Interviewer: The target is a DUF4240 domain-containing protein from Bacteroidota: MKWYAVRRLVRDRFGKRPDLNAILYLIGINELGMIKDSFEKEEKEDLMHIAICRLFSQDGYFEYQGRDDEGWPHYTTIKPFPKSNLKEQEELIKKRVVQYFEDERLIGE

The starting minibinder is: MTEPEKLLAEILKILDDPKVSQQAKLQFYILRAYLKTANRRNEASGGKSKEARELLSEAIIEVKEAIAELRAEAARN

Predicted structure:
Amino acid sequence: MKWYAVRRLVRDRFGKRPDLNAILYLIGINELGMIKDSFEKEEKEDLMHIAICRLFSQDGYFEYQGRDDEGWPHYTTIKPFPKSNLKEQEELIKKRVVQYFEDERLIGE
Amino acid sequence: MTEPEKLLAEILKILDDPKVSQQAKLQFYILRAYLKTANRRNEASGGKSKEARELLSEAIIEVKEAIAELRAEAARN
Repeated sequence: MKWYAVRRLVRDRFGKRPDLNAILYLIGINELGMIKDSFEKEEKEDLMHIAICRLFSQDGYFEYQGRDDEGWPHYTTIKPFPKSNLKEQEELIKKRVVQYFEDERLIGE
Repeated sequence: MTEPEKLLAEILKILDDPKVSQQAKLQFYILRAYLKTANRRNEASGGKSKEARELLSEAIIEVKEAIAELRAEAARN
């Protein structure tokens, strides 16, 4: 239920139904908080990195360490990831995305 | 290049490969975050933290296993 609310919100704002990677990219941009016209390929990969670290910090796998001189957030690893299959990992990420949107007050109620 | 650096470069090639499924790319985004942060933590400790070395060791193992599985899947298809 709530996963589809996230996808609907992003679709309504951007005119196109997003895949999970697109949502992760947008989370990275939201965490960076920097206004830029465009991001280079390496920067887009760093935005995905930031999104993953932010989402899994909710479970204690990473810990936020502050921003560097250019304003980019940095994380350190705290504990190893448990082994899981690809489907289990995808479902976990979707739950962490829903939690993020709720915590940021982007969805619901 | 160190082993973690070689693996990180290999992950970037996987993420850039249009033949790799989106689900597999998602796994490799996760593994990249784990390996990159574990490597940085170990470097920051100067190799003197047992915990940092163990975290890096685990990340390397997980990445190697995932790459091997990806290649095995590709060979079947």

Designer: All structures and effects here come from comparing computed predictions, not from measurements.

Interviewer: The first trial makes the binder swaps Q27→R and S49→D. What happens?

Designer: The modelled interaction gets stronger, and both swaps enter the baseline, the best design so far. In helix 2, Q27 rests against target L86, while the longer arginine also reaches Q89. Loop position 49 has no lasting contact either way. Elsewhere, binder E58 meets target P80, and binder T37 loses its hydrogen bond to target T77. Neither swap can take sole credit.

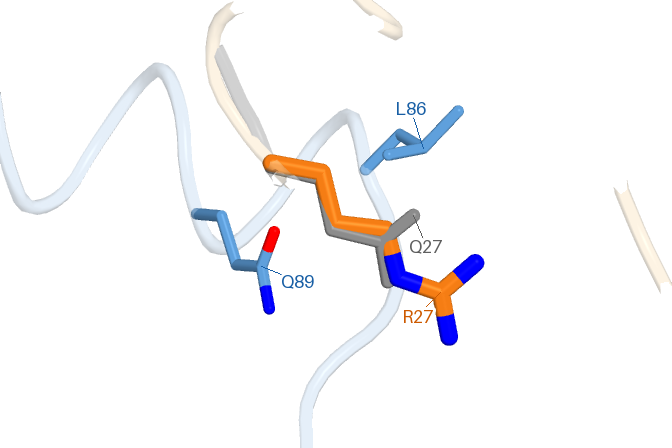
Q27→R beside target L86 and Q89, with the old side chain gray, the new one orange and target residues blue. Each close-up shows one of several predicted models, with close polar atoms joined by dashes; the text goes by what most predictions agree on, which may be fewer bonds.

Interviewer: What about T37→Q, in helix 2?

Designer: It makes the modelled interaction much weaker. Threonine nestles against target F62, T76 and T77, but with glutamine the binder has no reliable placement. That spot may be too tight for a longer side chain.

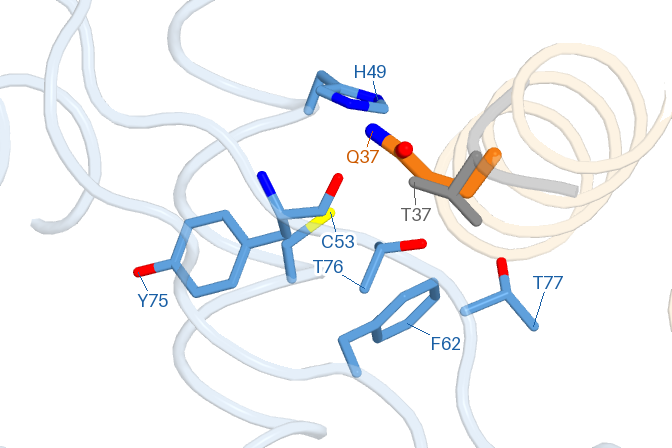
T37→Q near target F62, T76 and T77.

Interviewer: And R32→F, Y34→L and E65→D together?

Designer: The modelled interaction weakens. In helix 2, R32 hydrogen-bonds to the target's E45 backbone and forms a salt bridge with its D46. Phenylalanine can do neither and only grazes target H49. Position 34 trades target P80 for F62 and F81, and position 65, in helix 3, loses a faint contact with target K83. The lost arginine bonds are a plausible cause, though not an isolated one.

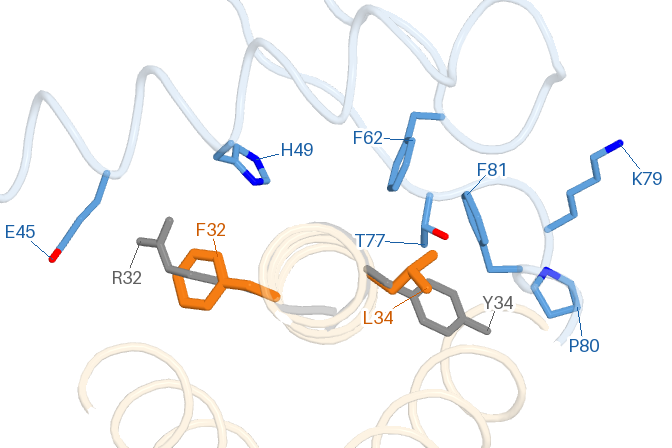
Y34→L and R32→F with target E45, H49, F62, P80 and F81.

Interviewer: How does A33→L fare?

Designer: The interaction is far weaker in the model. This helix 2 alanine sits against target I52 and F62, and the leucine variant cannot be placed with confidence. Although those neighbours are hydrophobic, they probably leave little room beyond a methyl group.

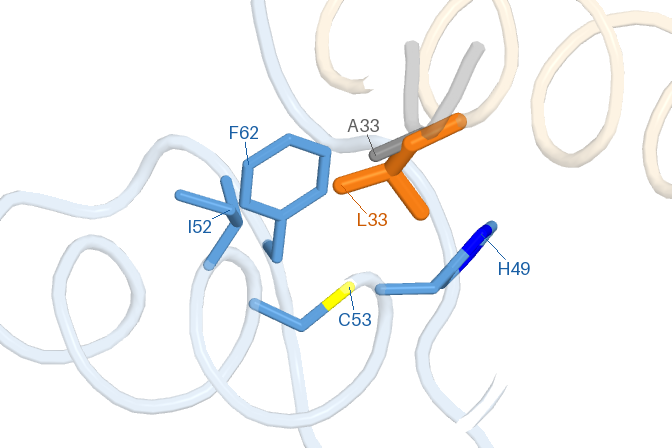
A33→L among target H49, I52, C53 and F62.

Interviewer: What comes of Q23→M, K36→R and L55→E?

Designer: A much weaker modelled interaction, with no trustworthy arrangement. In the baseline, Q23 touches target L86 and hydrogen-bonds to E90, while K36 pairs with target D46 and leans on H49. L55, in helix 3, covers target T77, K79 and P80. Losing the hydrogen bond or putting a charge into that packing could each hurt.

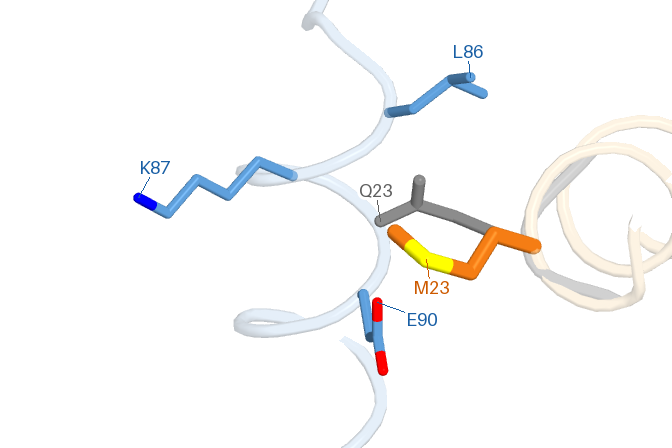
Q23→M, overlaid on the earlier design's pose, near target L86 and E90.

Interviewer: Does Q22→H, in helix 2, make a difference?

Designer: The modelled interaction is about the same, so the baseline stays. A hydrogen bond to target N21 gives way to a light touch, suggesting that the bond contributes little.

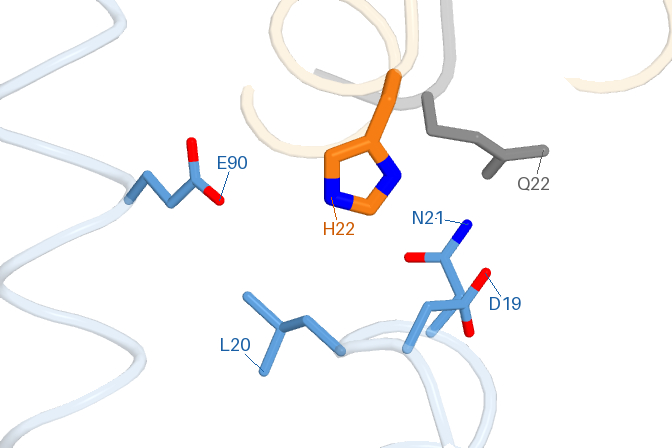
Q22→H near target D19, L20, N21 and E90.

Interviewer: And R27→H with E62→W?

Designer: Predicted strength holds level, and neither is kept. Histidine retains contact with target L86 and Q89 and hydrogen-bonds to the latter. In helix 3, tryptophan gives up a salt bridge to target K83 but spreads over F81, P82 and K83. Binder R40 also gains a hydrogen bond to target H74. Gains and losses may cancel.

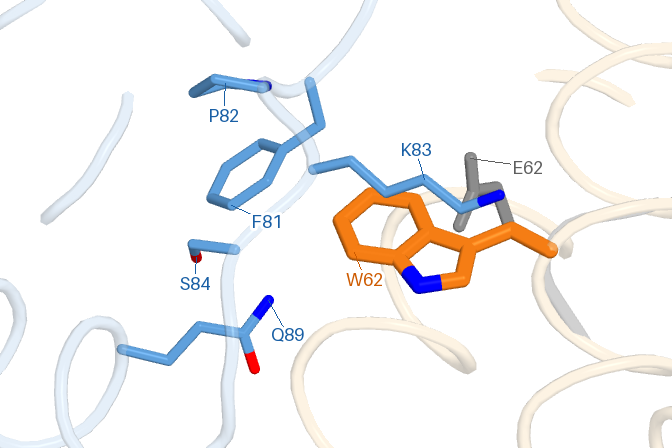
E62→W beside target F81, P82 and K83.

Interviewer: What do Y29→F, R32→L and Y34→H do?

Designer: They weaken the modelled interaction sharply, leaving the binder's position uncertain. In the baseline, Y29 lies against target M48 and I52, R32 bonds to target E45 and D46, and Y34 meets target P80. With these helix 2 residues changed together, the blame cannot be divided.

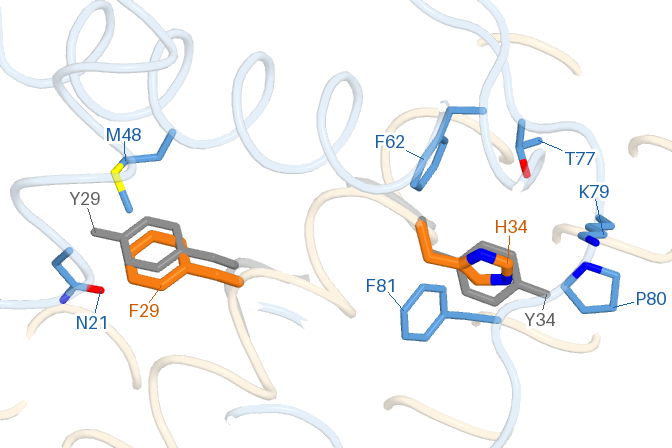
Y34→H and Y29→F with target M48, F62, P80 and F81.

Interviewer: How about Q22→M, L26→K and A33→R?

Designer: The modelled interaction becomes far weaker, with no dependable pose. L26, in helix 2, had contacted target L20, E90 and I93, and A33 had fitted against target I52 and F62. Long, charged side chains probably suit these largely hydrophobic sites poorly, and crowding at 33 would match the leucine result.

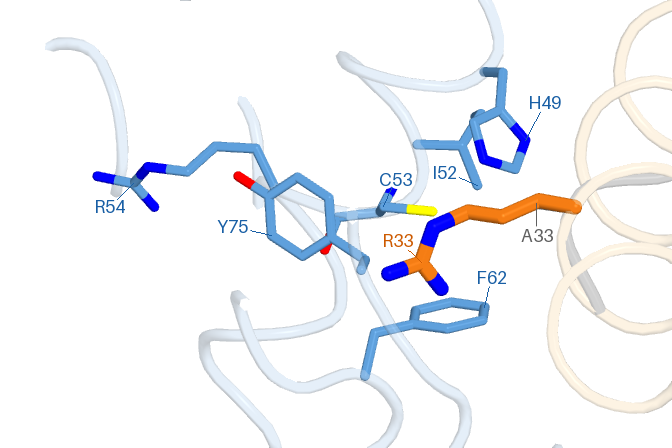
A33→R, overlaid on the earlier design's pose, near target I52, C53 and F62.

Interviewer: Suppose the swaps are Q23→K, Y29→N and T37→M?

Designer: Again the modelled interaction is much weaker, and the new contacts cannot be read reliably. Q23 had met target L86 and E90, Y29 target M48 and I52, and T37 target F62, T76 and T77. Methionine, like glutamine, may be too long at 37, although the other swaps could contribute.

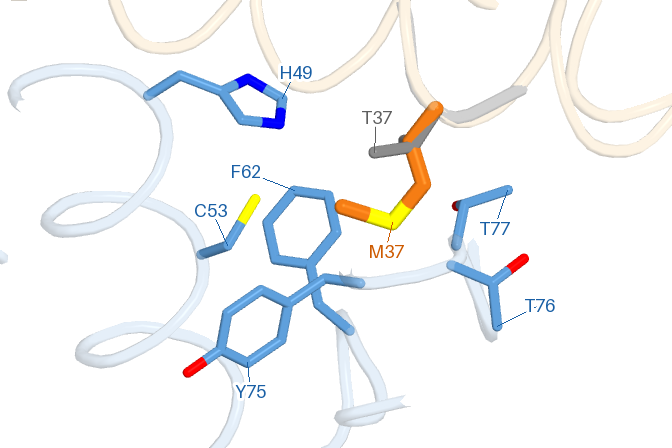
T37→M, overlaid on the earlier design's pose, near target F62, T76 and T77.

Interviewer: What does E58→D do alone?

Designer: It strengthens the modelled interaction and joins the baseline. This helix 3 residue keeps its charge but shortens, now only brushing target P80 where glutamate pressed against it. Binder E62 also loses its salt bridge to target K83. These contacts don't explain the gain.

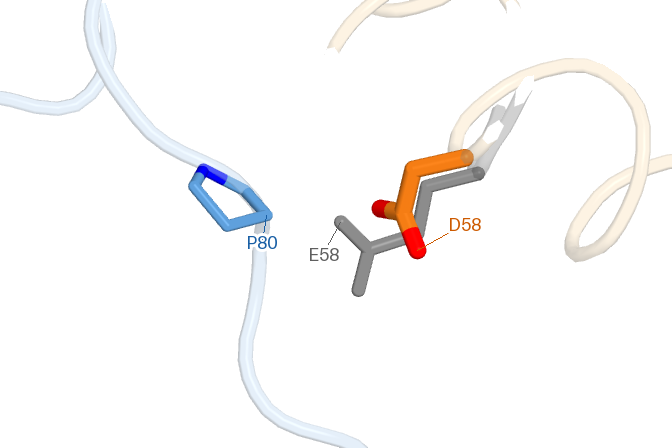
E58→D beside target P80.

Interviewer: And I61→E, on the same helix?

Designer: There is no real change in the modelled interaction, so isoleucine stays. Neither residue makes lasting contact with the target.

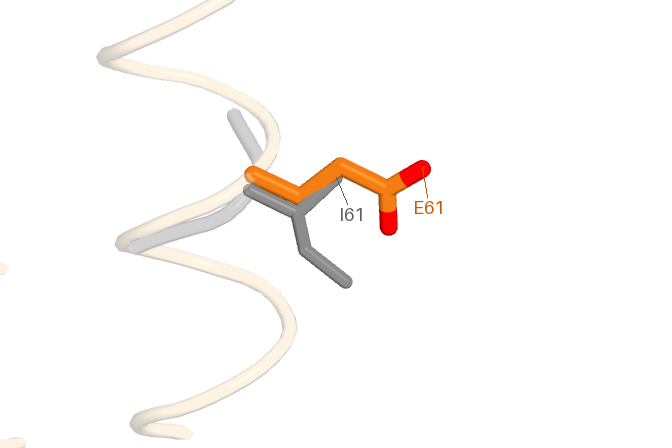
I61→E, with no target residue near enough to draw.

Interviewer: What follows from R27→S, R32→I and E65→T?

Designer: The modelled interaction gets much weaker. R27 had hydrogen-bonded to the target's S84 backbone and lain along L86 and Q89, whereas serine offers only a hydrogen bond to Q89. Position 32 loses its bond to the target's E45 backbone, and position 65 its salt bridge to target K83, though binder E62 regains one there. The shorter side chains seem to lack the reach.

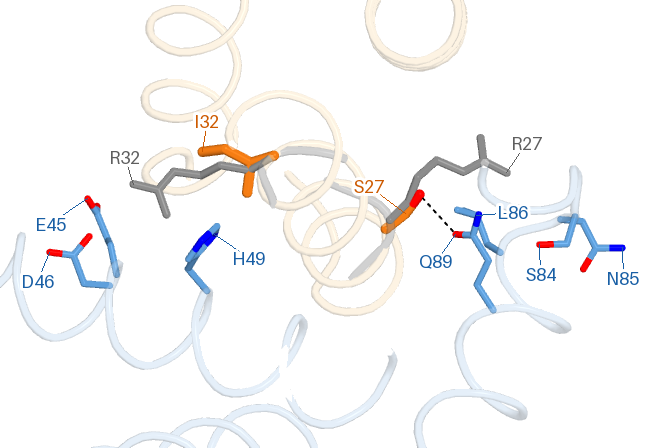
R27→S and R32→I with target E45, D46, S84, L86 and Q89.

Interviewer: How does the trial of L12→H and Y29→N turn out?

Designer: The interaction comes out weaker in the model. In helix 1, position 12 exchanges packing against target E45 for a hydrogen bond. N29 keeps target M48 but loses I52. Binder R27, I30 and A33 also lose contacts with target S84, I93 and F62, respectively, so helix 2 may sit less snugly.

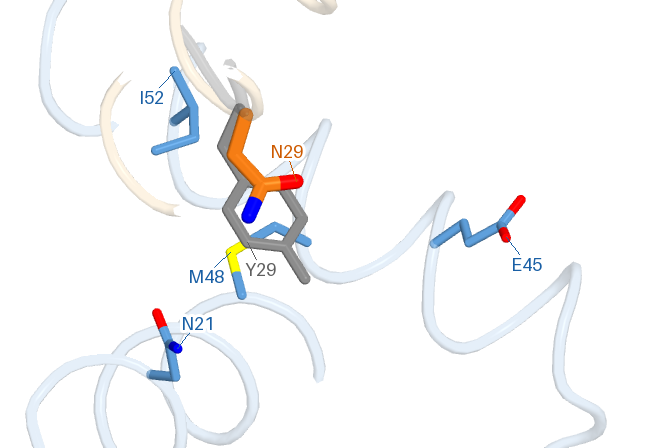
Y29→N near target M48 and I52.

Interviewer: And A24→T, R40→E and E62→Q?

Designer: Together they give a stronger modelled interaction and become the baseline. Q62 stays against target K83 and adds a hydrogen bond to the F81 backbone, plausibly because its amide can donate one where glutamate cannot. In helix 2, position 24 still skims target L86, and position 40 shifts its light contact from target H74 to Y75. Binder K36 loses its salt bridge to target D46. No swap's share is isolated.

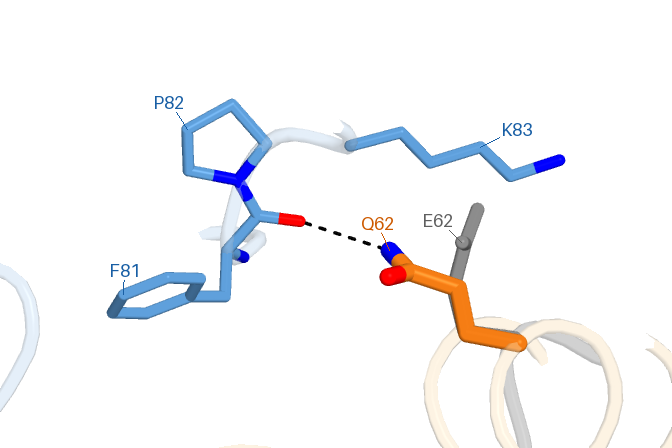
E62→Q beside target F81, P82 and K83.

Interviewer: What if I61→E is paired with L70→A?

Designer: The modelled interaction hardly moves, and neither is carried forward. Both helix 3 positions lack steady target contacts before and after. Binder D16 comes near the like-charged target E45, with no evident net cost.

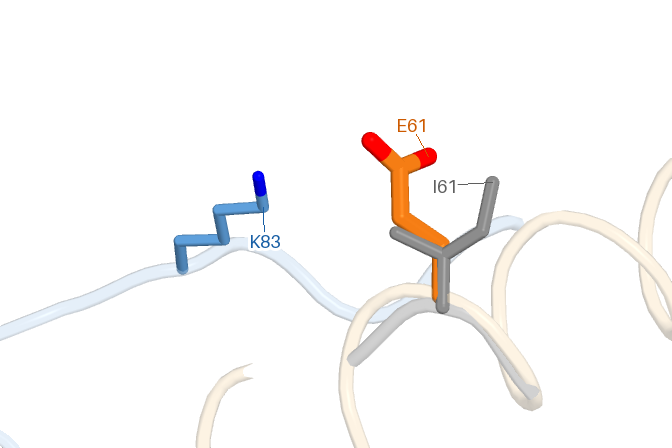
I61→E with target K83.

Interviewer: What about T2→S, S45→A and E51→K?

Designer: Predicted strength is essentially unchanged, so the baseline stands. Position 2, in a loop, and position 45, in helix 2, stay out of regular contact. In helix 3, E51 grazes target I78 and lysine grazes P80 too, probably too lightly to matter.

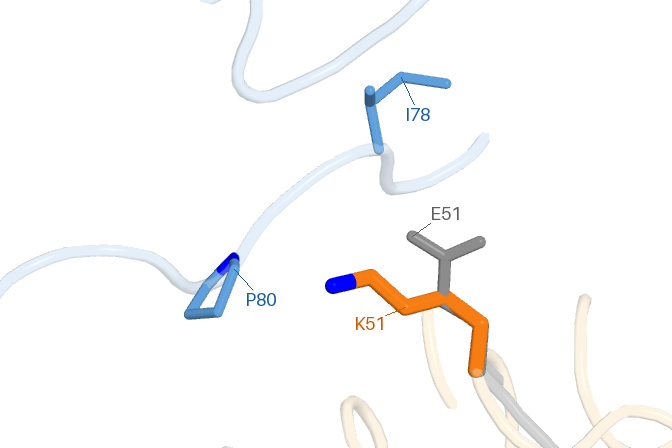
E51→K near target I78 and P80.

Interviewer: Which design is best overall?

Designer: The one carrying A24→T, Q27→R, R40→E, S49→D, E58→D and E62→Q. Its modelled interaction is much stronger than the starting design's, and its interface is confidently predicted.

Its sequence is: MTEPEKLLAEILKILDDPKVSQQTKLRFYILRAYLKTANERNEASGGKDKEARELLSDAIIQVKEAIAELRAEAARN

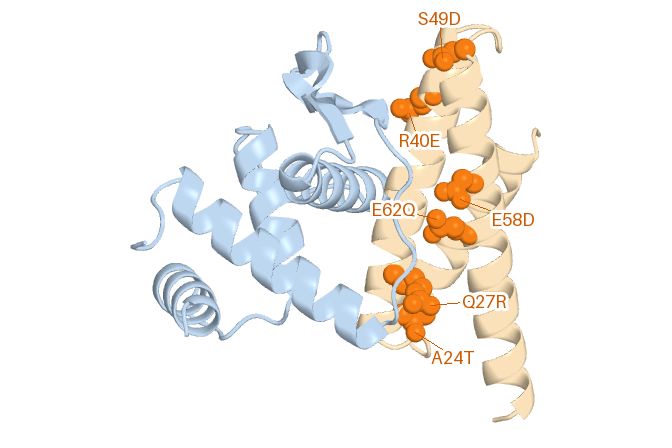
The whole final complex, with the target pale blue, the binder pale orange and side chains that differ from the start as orange spheres.

Interviewer: So what does this target want from a binder?

Designer: The predictions favor a closely fitting, largely hydrophobic face on helix 2. Binder L26 meets target L20 and I93, and binder I30 sits among target I52, F56, F81, Q89 and I93. Tyrosines at 29 and 34 cover target M48, P80 and F81. The clearest evidence is for small residues at 33 and 37, alanine and threonine, since a single larger replacement at either greatly weakens the modelled interaction.

Around that face, they favor polar side chains with reach: Q23 for target E90, R27 for the target's S84 backbone, and R32 for target E45 and D46. Helix 3 supplies hydrophobic L55 against target T77, K79 and P80, the Q62 amide for the target's F81 backbone, and acidic E65 for target K83.

They disfavor hydrophobic replacements for R32, asparagine at 29, and charges at 26 or 55, though those warnings come only from combined swaps. The swaps tried at binder positions 2, 22, 45, 51, 61 and 70 make little predicted difference.